# Single-residue changes in a minibinder against a Microthrix acetyltransferase

A loop proline, touched by three binder side chains, marked the site on the target, a putative GCN5-related N-acetyltransferase from Microthrix. The binder was a helical miniprotein of 68 residues. All structures and binding outcomes described here were computed, and none was measured.

Target sequence: MDLTEPTLTIEAVGPKQWDRVRALRLASLREDPQSFFKLLSEEIGLTEDEWRARLASVNTWVAVLDGVDVGVVTSSPDRENPTAAHLSGLWVAPAGRRRRTAVALSGAVVERAGSEGFRRVVLWVASANHGADALYAGLGFTRTGRTDTFKPPRDLYTEWELELVL

Starting binder sequence: SELEEELEKLQNRLAFILEHMAHHKSIIENPKYSEEAKASSRRAYAVLEEFKREIQQEIAEVKREMEQ

Predicted structure:
């Protein structure tokens, strides 16, 4: 409706919504395969059963704008620091941009991490991804100083660890 | 130009997709990998083939626009 504001909602999803999550993941790969290379190597060939199992083991949210899926994010306990929740896989489709969708999705992760007793939220961002840097800085994330650099051909994909203390 | 920048971006995406298709093909063709790993790579390869076709179509369209 031209006269109504679009409605953006953040939906917690699970195994029953595996196809919606897969569709969003594939869309992110179509737009920016280098930024989502782990999905390219780890998730692109998963079956329905494997997707359902993955979604049962992590927290996932989908952003819905006027009935259309426009974004996705995942969180899980951090593998190295059990007091931290790890935010991963944040992506917003073009239709969901300029609506603070990424802020809303990140907020869902932060809120859930707090309610589950985590002491911080951590994530890794590619050093070349200046838009993500600005987003997370605006949310109060700061660099921890840890870095990770992938071996060739991906030397340009150095990642920085960021954290938000809860 | 905008078209030249768009073409370069599409060509870079294509190169990246082709590299990963080659990776999965190497798994499919290597007897040391389990049938489960090969099956997963075949599914990934099929999805990447679809991406390749889409990118090639976009490249062709941009090239046609550049020649007008």
């Amino acid at each position: 409706m031209d006269l109504t504001e679009p409605t953006l909602t953040i939906e917690a999803v699970g195994p029953k919504q595996w196809d919606r999550v897969r569709a969003l993941r594939l869309a992110s790969l179509r737009e920016d395969p280098q930024s989502f290379f782990k999905l390219l190597s780890e998730e692109i060939g998963l079956t329905e059963d494997e997707w359902r199992a993955r979604l049962a083991s992590v927290n996932t949210w989908v952003a819905v704008l006027d009935g259309v899926d426009v974004g996705v994010v995942t969180s899980s306990p951090d593998r190295e620091n059990p007091t931290a929740a790890h935010l991963s896989g944040l992506w917003v489709a073009p239709a969901g941009r300029r609506r603070r969708t990424a802020v809303a999705l990140s907020g869902a992760v932060v809120e859930r991490a707090g309610s589950e007793g985590f002491r911080r939220v951590v994530l890794w961002v590619a050093s070349a991804n200046h838009g993500a840097d600005a987003l997370y800085a605006g949310l109060g994330f700061t660099r921890t100083g840890r870095t990770d650099t992938f071996k060739p051909p991906r030397d340009l994909y150095t990642e920085w660890e960021l954290e938000l203390v809860l | 130009s905008e078209l030249e920048e768009e073409l370069e971006k599409l060509q870079n995406r294509l190169a990246f997709i082709l590299e990963h298709m080659a990776h999965h093909k190497s798994i499919i063709e290597n007897p040391k990998y389990s049938e489960e790993a090969k099956a997963s790579s075949r599914r990934a390869y099929a999805v990447l083939e679809e991406f390749k076709r889409e990118i090639q179509q976009e490249i062709a369209e941009v090239k046609r626009e550049m020649e007008q």

On helix 1 of the starting binder, Arg13, Phe16 and Ile17 gathered around that proline, Pro33, while His20 lay against target Leu40. On helix 2, Val47 and Leu48 met target Ile44, Phe51 covered target Leu26, Leu29 and Arg30, and Arg43 and Glu54 formed salt bridges with target Glu50 and Arg30, respectively. Each mutant was compared with the parent sequence, meaning the best design up to that point.

(1) The Glu19Leu change was predicted to help binding. On helix 1, glutamate had only grazed Pro153 in a target loop, whereas leucine packed against it, probably a better match for the nonpolar ring. Elsewhere, binder Arg13 gained a salt bridge to target Glu31, His20 a contact with target Leu29, and Ser40 a hydrogen bond to target Gly45. Leu19 was carried forward.

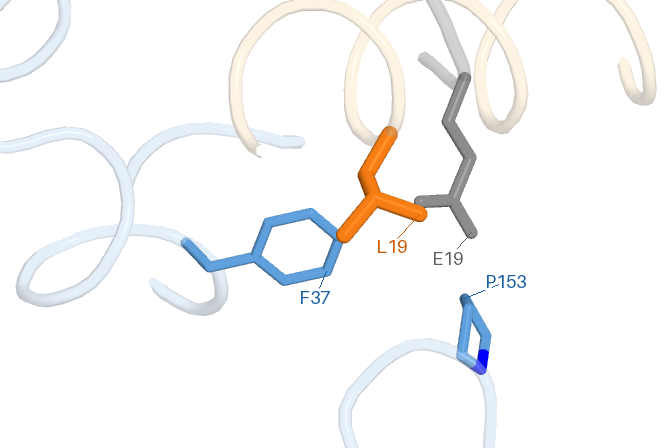
Glu19Leu beside target Phe37 and Pro153, with the old side chain in gray, the new one in orange and target residues in blue. Here and below, any dashes link polar atoms that lie close in one sampled model; some don't hold up in repeat predictions, and the text doesn't count them.

(2) For Ser40Val, predicted affinity showed an improvement over the parent sequence. This helix 2 position gave up its hydrogen bond to the backbone of target Gly45 and instead nestled against target Glu42, Gly45 and Leu46. The broader packing apparently outweighed the lost bond, and Val40 was retained.

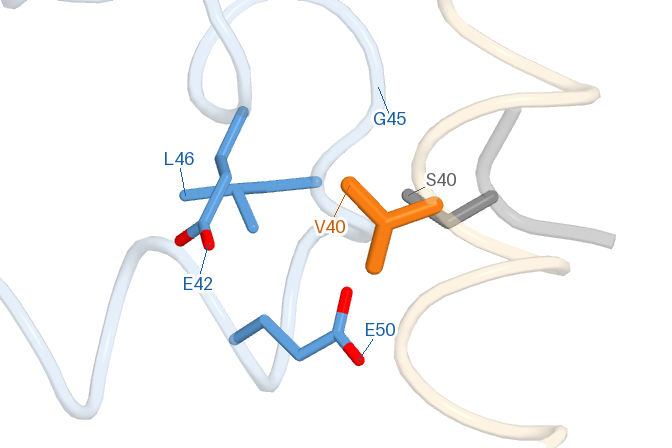
Ser40Val with target Glu42, Gly45, Leu46 and Glu50.

(3) Computed affinity after His20Gln stood far below that of the parent sequence. The helix 1 histidine had touched target Leu29, Pro33 and Phe37 and hydrogen-bonded to the Pro33 backbone. The mutant could not be placed reliably, suggesting that a flexible amide could not reproduce the ring's combination of packing and hydrogen bonding.

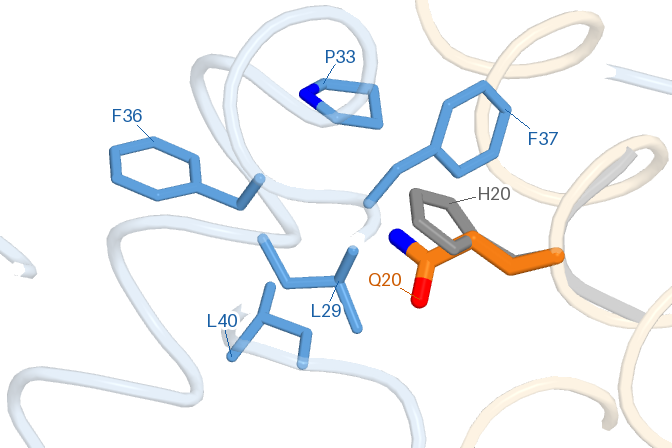
His20Gln laid onto the parent's pose, near target Leu29, Pro33 and Phe37.

(4) In models of the complex, the Ala44Gln mutant bound much less favorably than the parent sequence. The alanine methyl on helix 2 had rested on target Ile44, and with glutamine no dependable binding arrangement emerged. There was probably too little room for the longer side chain.

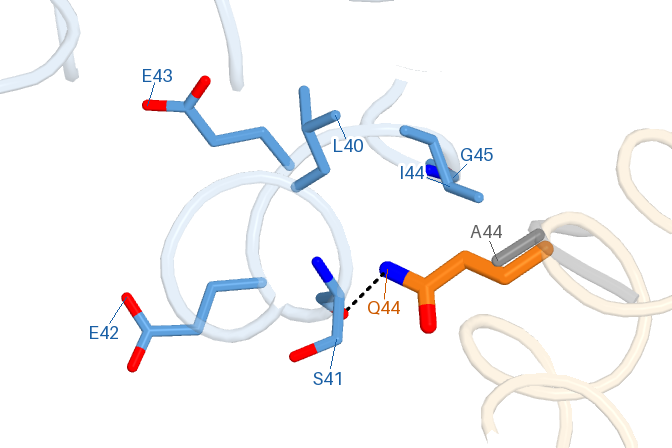
Ala44Gln with the target stretch from Leu40 to Gly45.

(5) Were the binder to take on Ala44Glu, the expected result would be a large loss of binding. This mutant also lacked a credible placement. Glutamate presumably crowded target Ile44 where alanine had fitted, and burying a charge may have added to the cost.

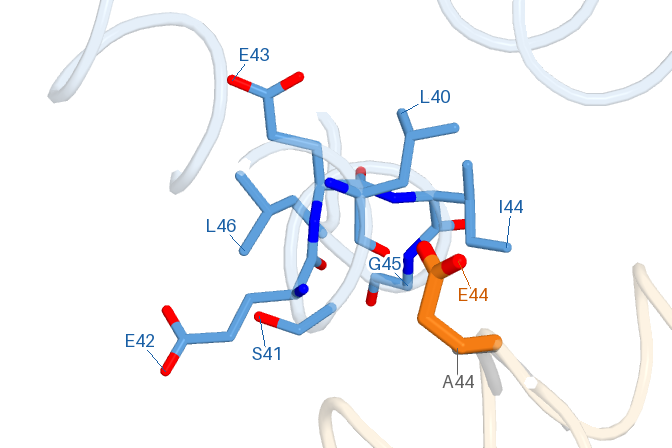
Ala44Glu superimposed on the parent's pose, with target residues Leu40 to Leu46.

(6) The Phe51Arg change was predicted to hurt binding severely. The phenyl ring on helix 2 had lain across Leu26, Leu29 and Arg30 of a target helix, and the mutant's position was left uncertain. A positive charge seemed ill suited to two leucines and another arginine.

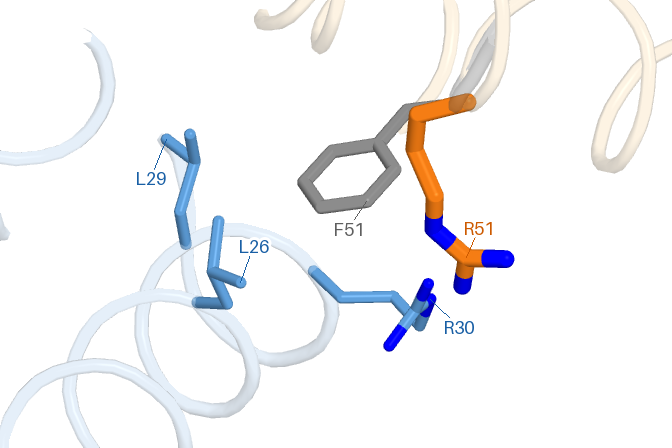
Phe51Arg laid onto the parent's pose, facing target Leu26, Leu29 and Arg30.

(7) For Phe51Glu, predicted affinity showed a steep decline from the parent sequence. Glutamate could in principle have paired with target Arg30, but no trustworthy complex resulted. Charge complementarity apparently could not replace the ring's nonpolar packing.

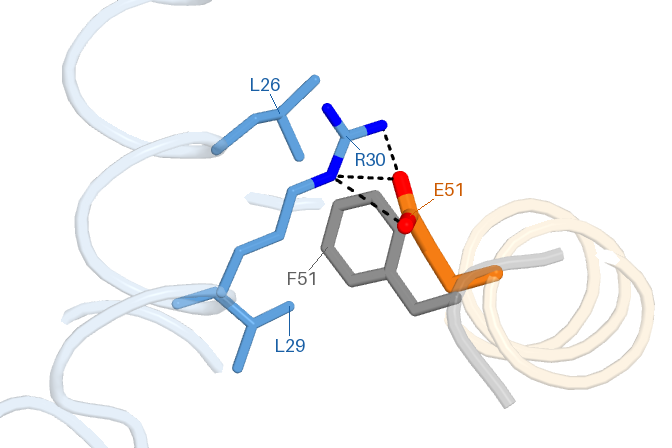
Phe51Glu with target Leu26, Leu29 and Arg30.

(8) Modelled affinity after Phe51Asp fell far below that of the parent sequence. Again the binder had no well-defined placement. The short carboxylate, which is costly to remove from water, probably offered little to the target leucines that phenylalanine had covered.

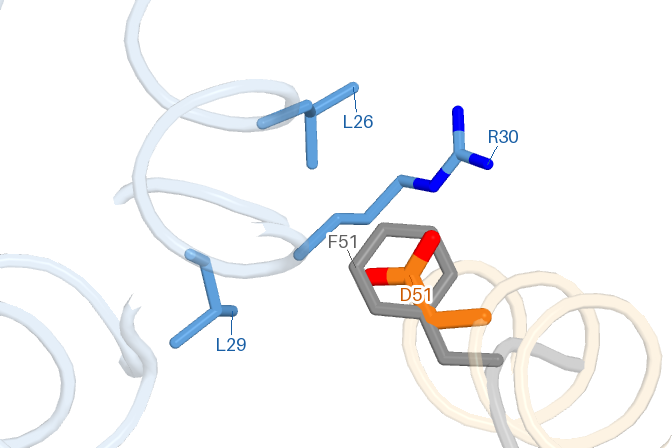
Phe51Asp near target Leu26, Leu29 and Arg30.

(9) In the computed complex, the Arg13Tyr mutant bound far less favorably than the parent sequence. From helix 1, arginine had engaged target Glu31 through both a salt bridge and a backbone hydrogen bond while leaning on target Pro33. Tyrosine's contacts could not be assigned with confidence, but losing the charge pair was a plausible cause.

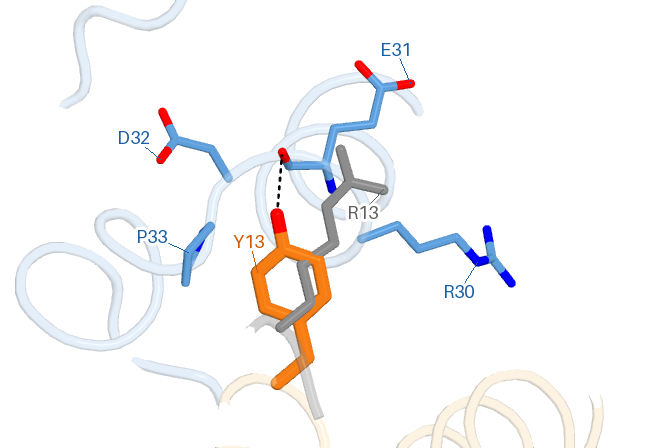
Arg13Tyr with target Arg30, Glu31, Asp32 and Pro33.

(10) Had the binder taken on Phe51Tyr, the predicted result would have been weaker binding. Tyrosine still touched target Arg30 and formed a hydrogen bond to the backbone of target Leu26, but the packing against both target leucines disappeared. The new bond seemingly did not repay that loss.

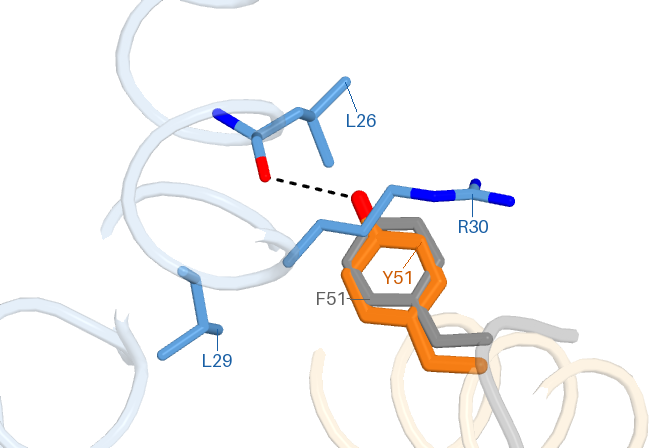
Phe51Tyr beside target Leu26, Leu29 and Arg30.

(11) The Leu48Glu change was computed to hurt binding. Leucine on helix 2 had spanned target Leu29 and Ile44, whereas glutamate reached only Ile44. Reduced coverage and a charge against a hydrophobic surface probably both contributed.

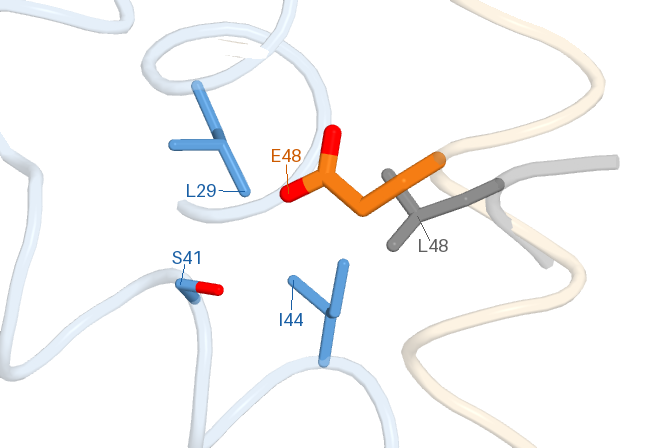
Leu48Glu with target Leu29, Ser41 and Ile44.

(12) For Leu19Met, predicted affinity showed no clear departure from the parent sequence. Methionine preserved the contact that leucine by then made with target Phe37, and exchanged target Pro153 for Arg154. Either nonpolar side chain appeared to serve, and Leu19 stayed.

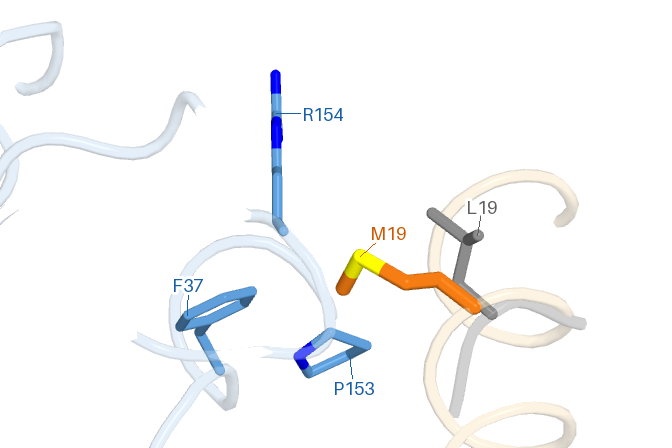
Leu19Met with target Phe37, Pro153 and Arg154.

(13) Expected affinity after Arg43Lys stood far below that of the parent sequence. On helix 2, arginine had lain against target Gly45, hydrogen-bonded to its backbone and formed a salt bridge with target Glu50. Lysine kept the charge but gave no reliable complex, perhaps because one amino group could not serve both partners as the broad guanidinium group had.

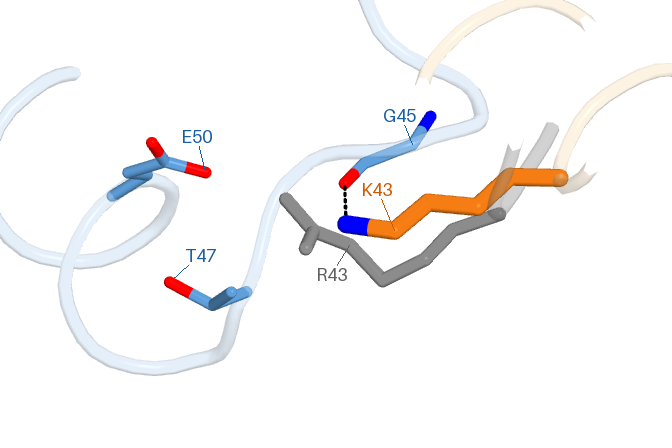
Arg43Lys with target Gly45, Thr47 and Glu50.

(14) When modelled with the target, the Ala44Leu mutant bound much less favorably than the parent sequence. Leucine was chemically suited to target Ile44, alanine's packing partner, yet the binder found no convincing position. Together with the glutamine and glutamate mutants, this pointed to size as the main constraint.

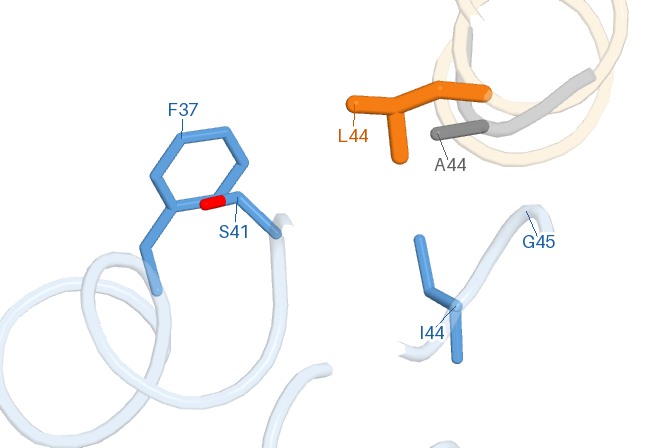
Ala44Leu with target Phe37, Ser41, Ile44 and Gly45.

(15) Were the binder to carry Phe51Trp, a large loss of binding would be expected. Tryptophan kept the contacts with target Leu26, Leu29 and Arg30 and added Ile44. However, binder Ile17 lost target Pro33, and binder His20 lost both target Leu29 and its hydrogen bond to Pro33. The larger ring may have levered helix 1 out of place.

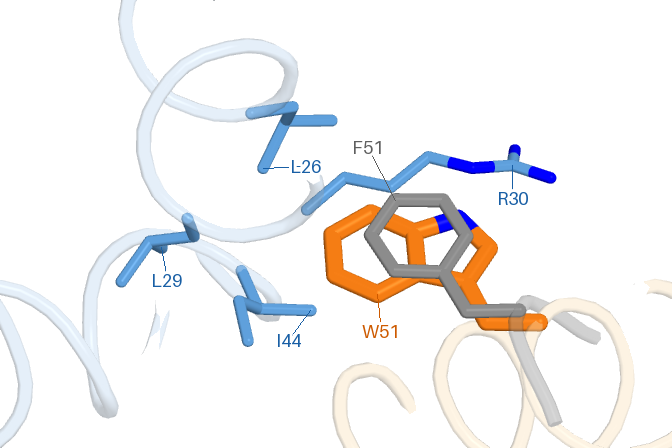
Phe51Trp with target Leu26, Leu29, Arg30 and Ile44.

(16) The Phe51Ile change was predicted to help binding. Isoleucine held target Leu29 and Arg30 but no longer reached Leu26. On helix 1, binder Arg13 gained packing against target Glu31, and binder His23 against target Phe37. A more compact hydrophobic residue may have let that helix settle better. Ile51 joined the parent sequence.

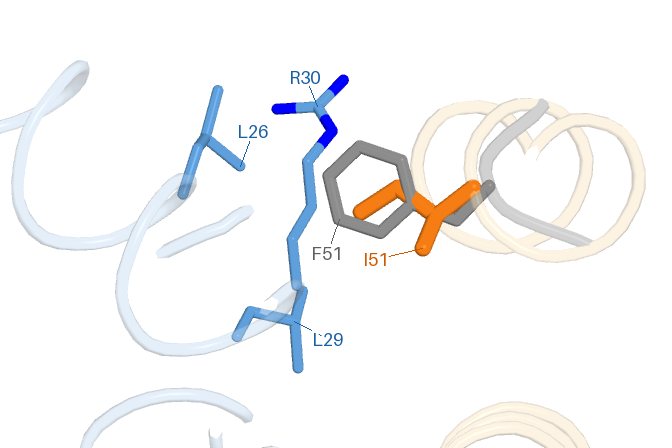
Phe51Ile against target Leu26, Leu29 and Arg30.

(17) For Phe16Met, computed affinity showed a decline from the new parent sequence. Methionine on helix 1 kept the ring's contacts with target Pro33 and Gln34 and added target Phe37, while binder His23 lost its own contact with Phe37. The contacts alone did not explain the decline, although a rigid ring may suit this loop better than a flexible chain.

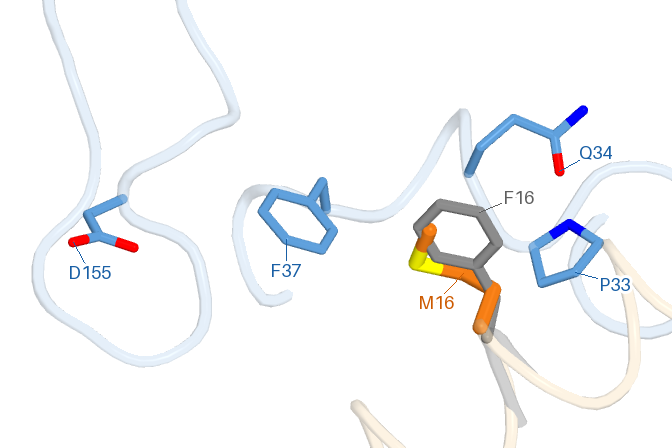
Phe16Met with target Pro33, Gln34, Phe37 and Asp155.

(18) Predicted affinity after Arg43His lay far below that of the parent sequence. Arginine had linked target Gly45, Thr47 and Glu50, whereas the mutant's binding mode remained unresolved. Histidine, shorter and mostly uncharged, probably could not span those partners.

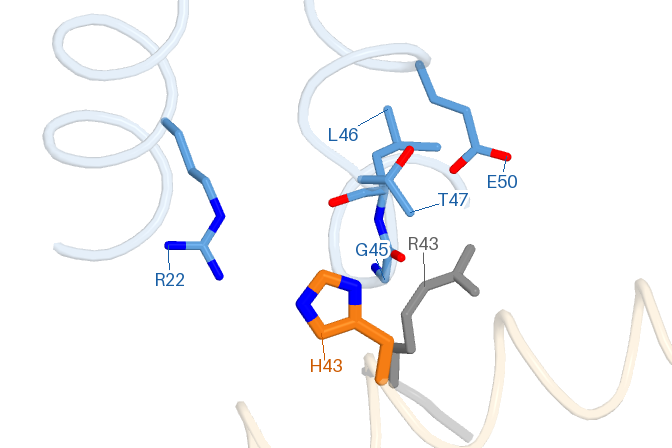
Arg43His with target Arg22, Gly45, Leu46, Thr47 and Glu50.

The best design overall was Glu19Leu + Ser40Val + Phe51Ile. It had a confidently modelled interface and was predicted to bind far better than the starting binder.

Final binder sequence: SELEEELEKLQNRLAFILLHMAHHKSIIENPKYSEEAKAVSRRAYAVLEEIKREIQQEIAEVKREMEQ

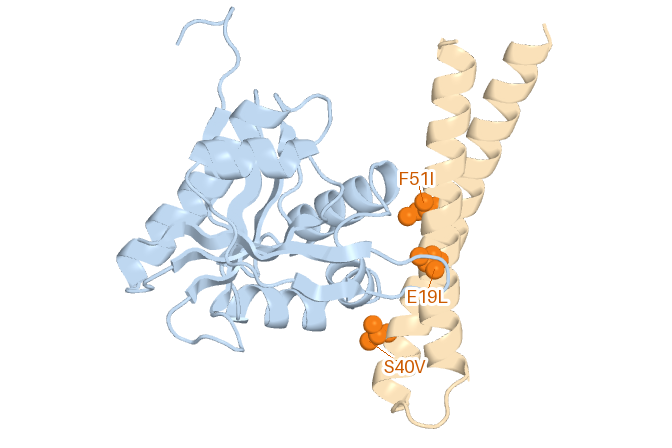
The whole final complex, with the target in pale blue, the binder in pale orange and side chains that differ from the start as orange spheres.

On binder helix 1, the predictions favored arginine at position 13 to pair with target Glu31, phenylalanine over methionine at 16 beside target Pro33 and Gln34, and histidine at 20 to pack against target Leu29 and Phe37 while bonding to the Pro33 backbone. Position 19 did best with a nonpolar residue, leucine or methionine, facing the target's Pro153 loop.

On binder helix 2, they favored valine over serine at 40 against target Gly45 and Leu46, arginine at 43 to bridge target Gly45 and Glu50, and a small alanine at 44 opposite target Ile44. Leucine at 48 and a compact hydrophobic isoleucine at 51 best covered the surface around target Leu29. The predictions argued against larger residues at 44, charge at 48 or 51, tyrosine or tryptophan at 51, and every tested replacement of binder Arg13, His20 or Arg43, even one that conserved the charge.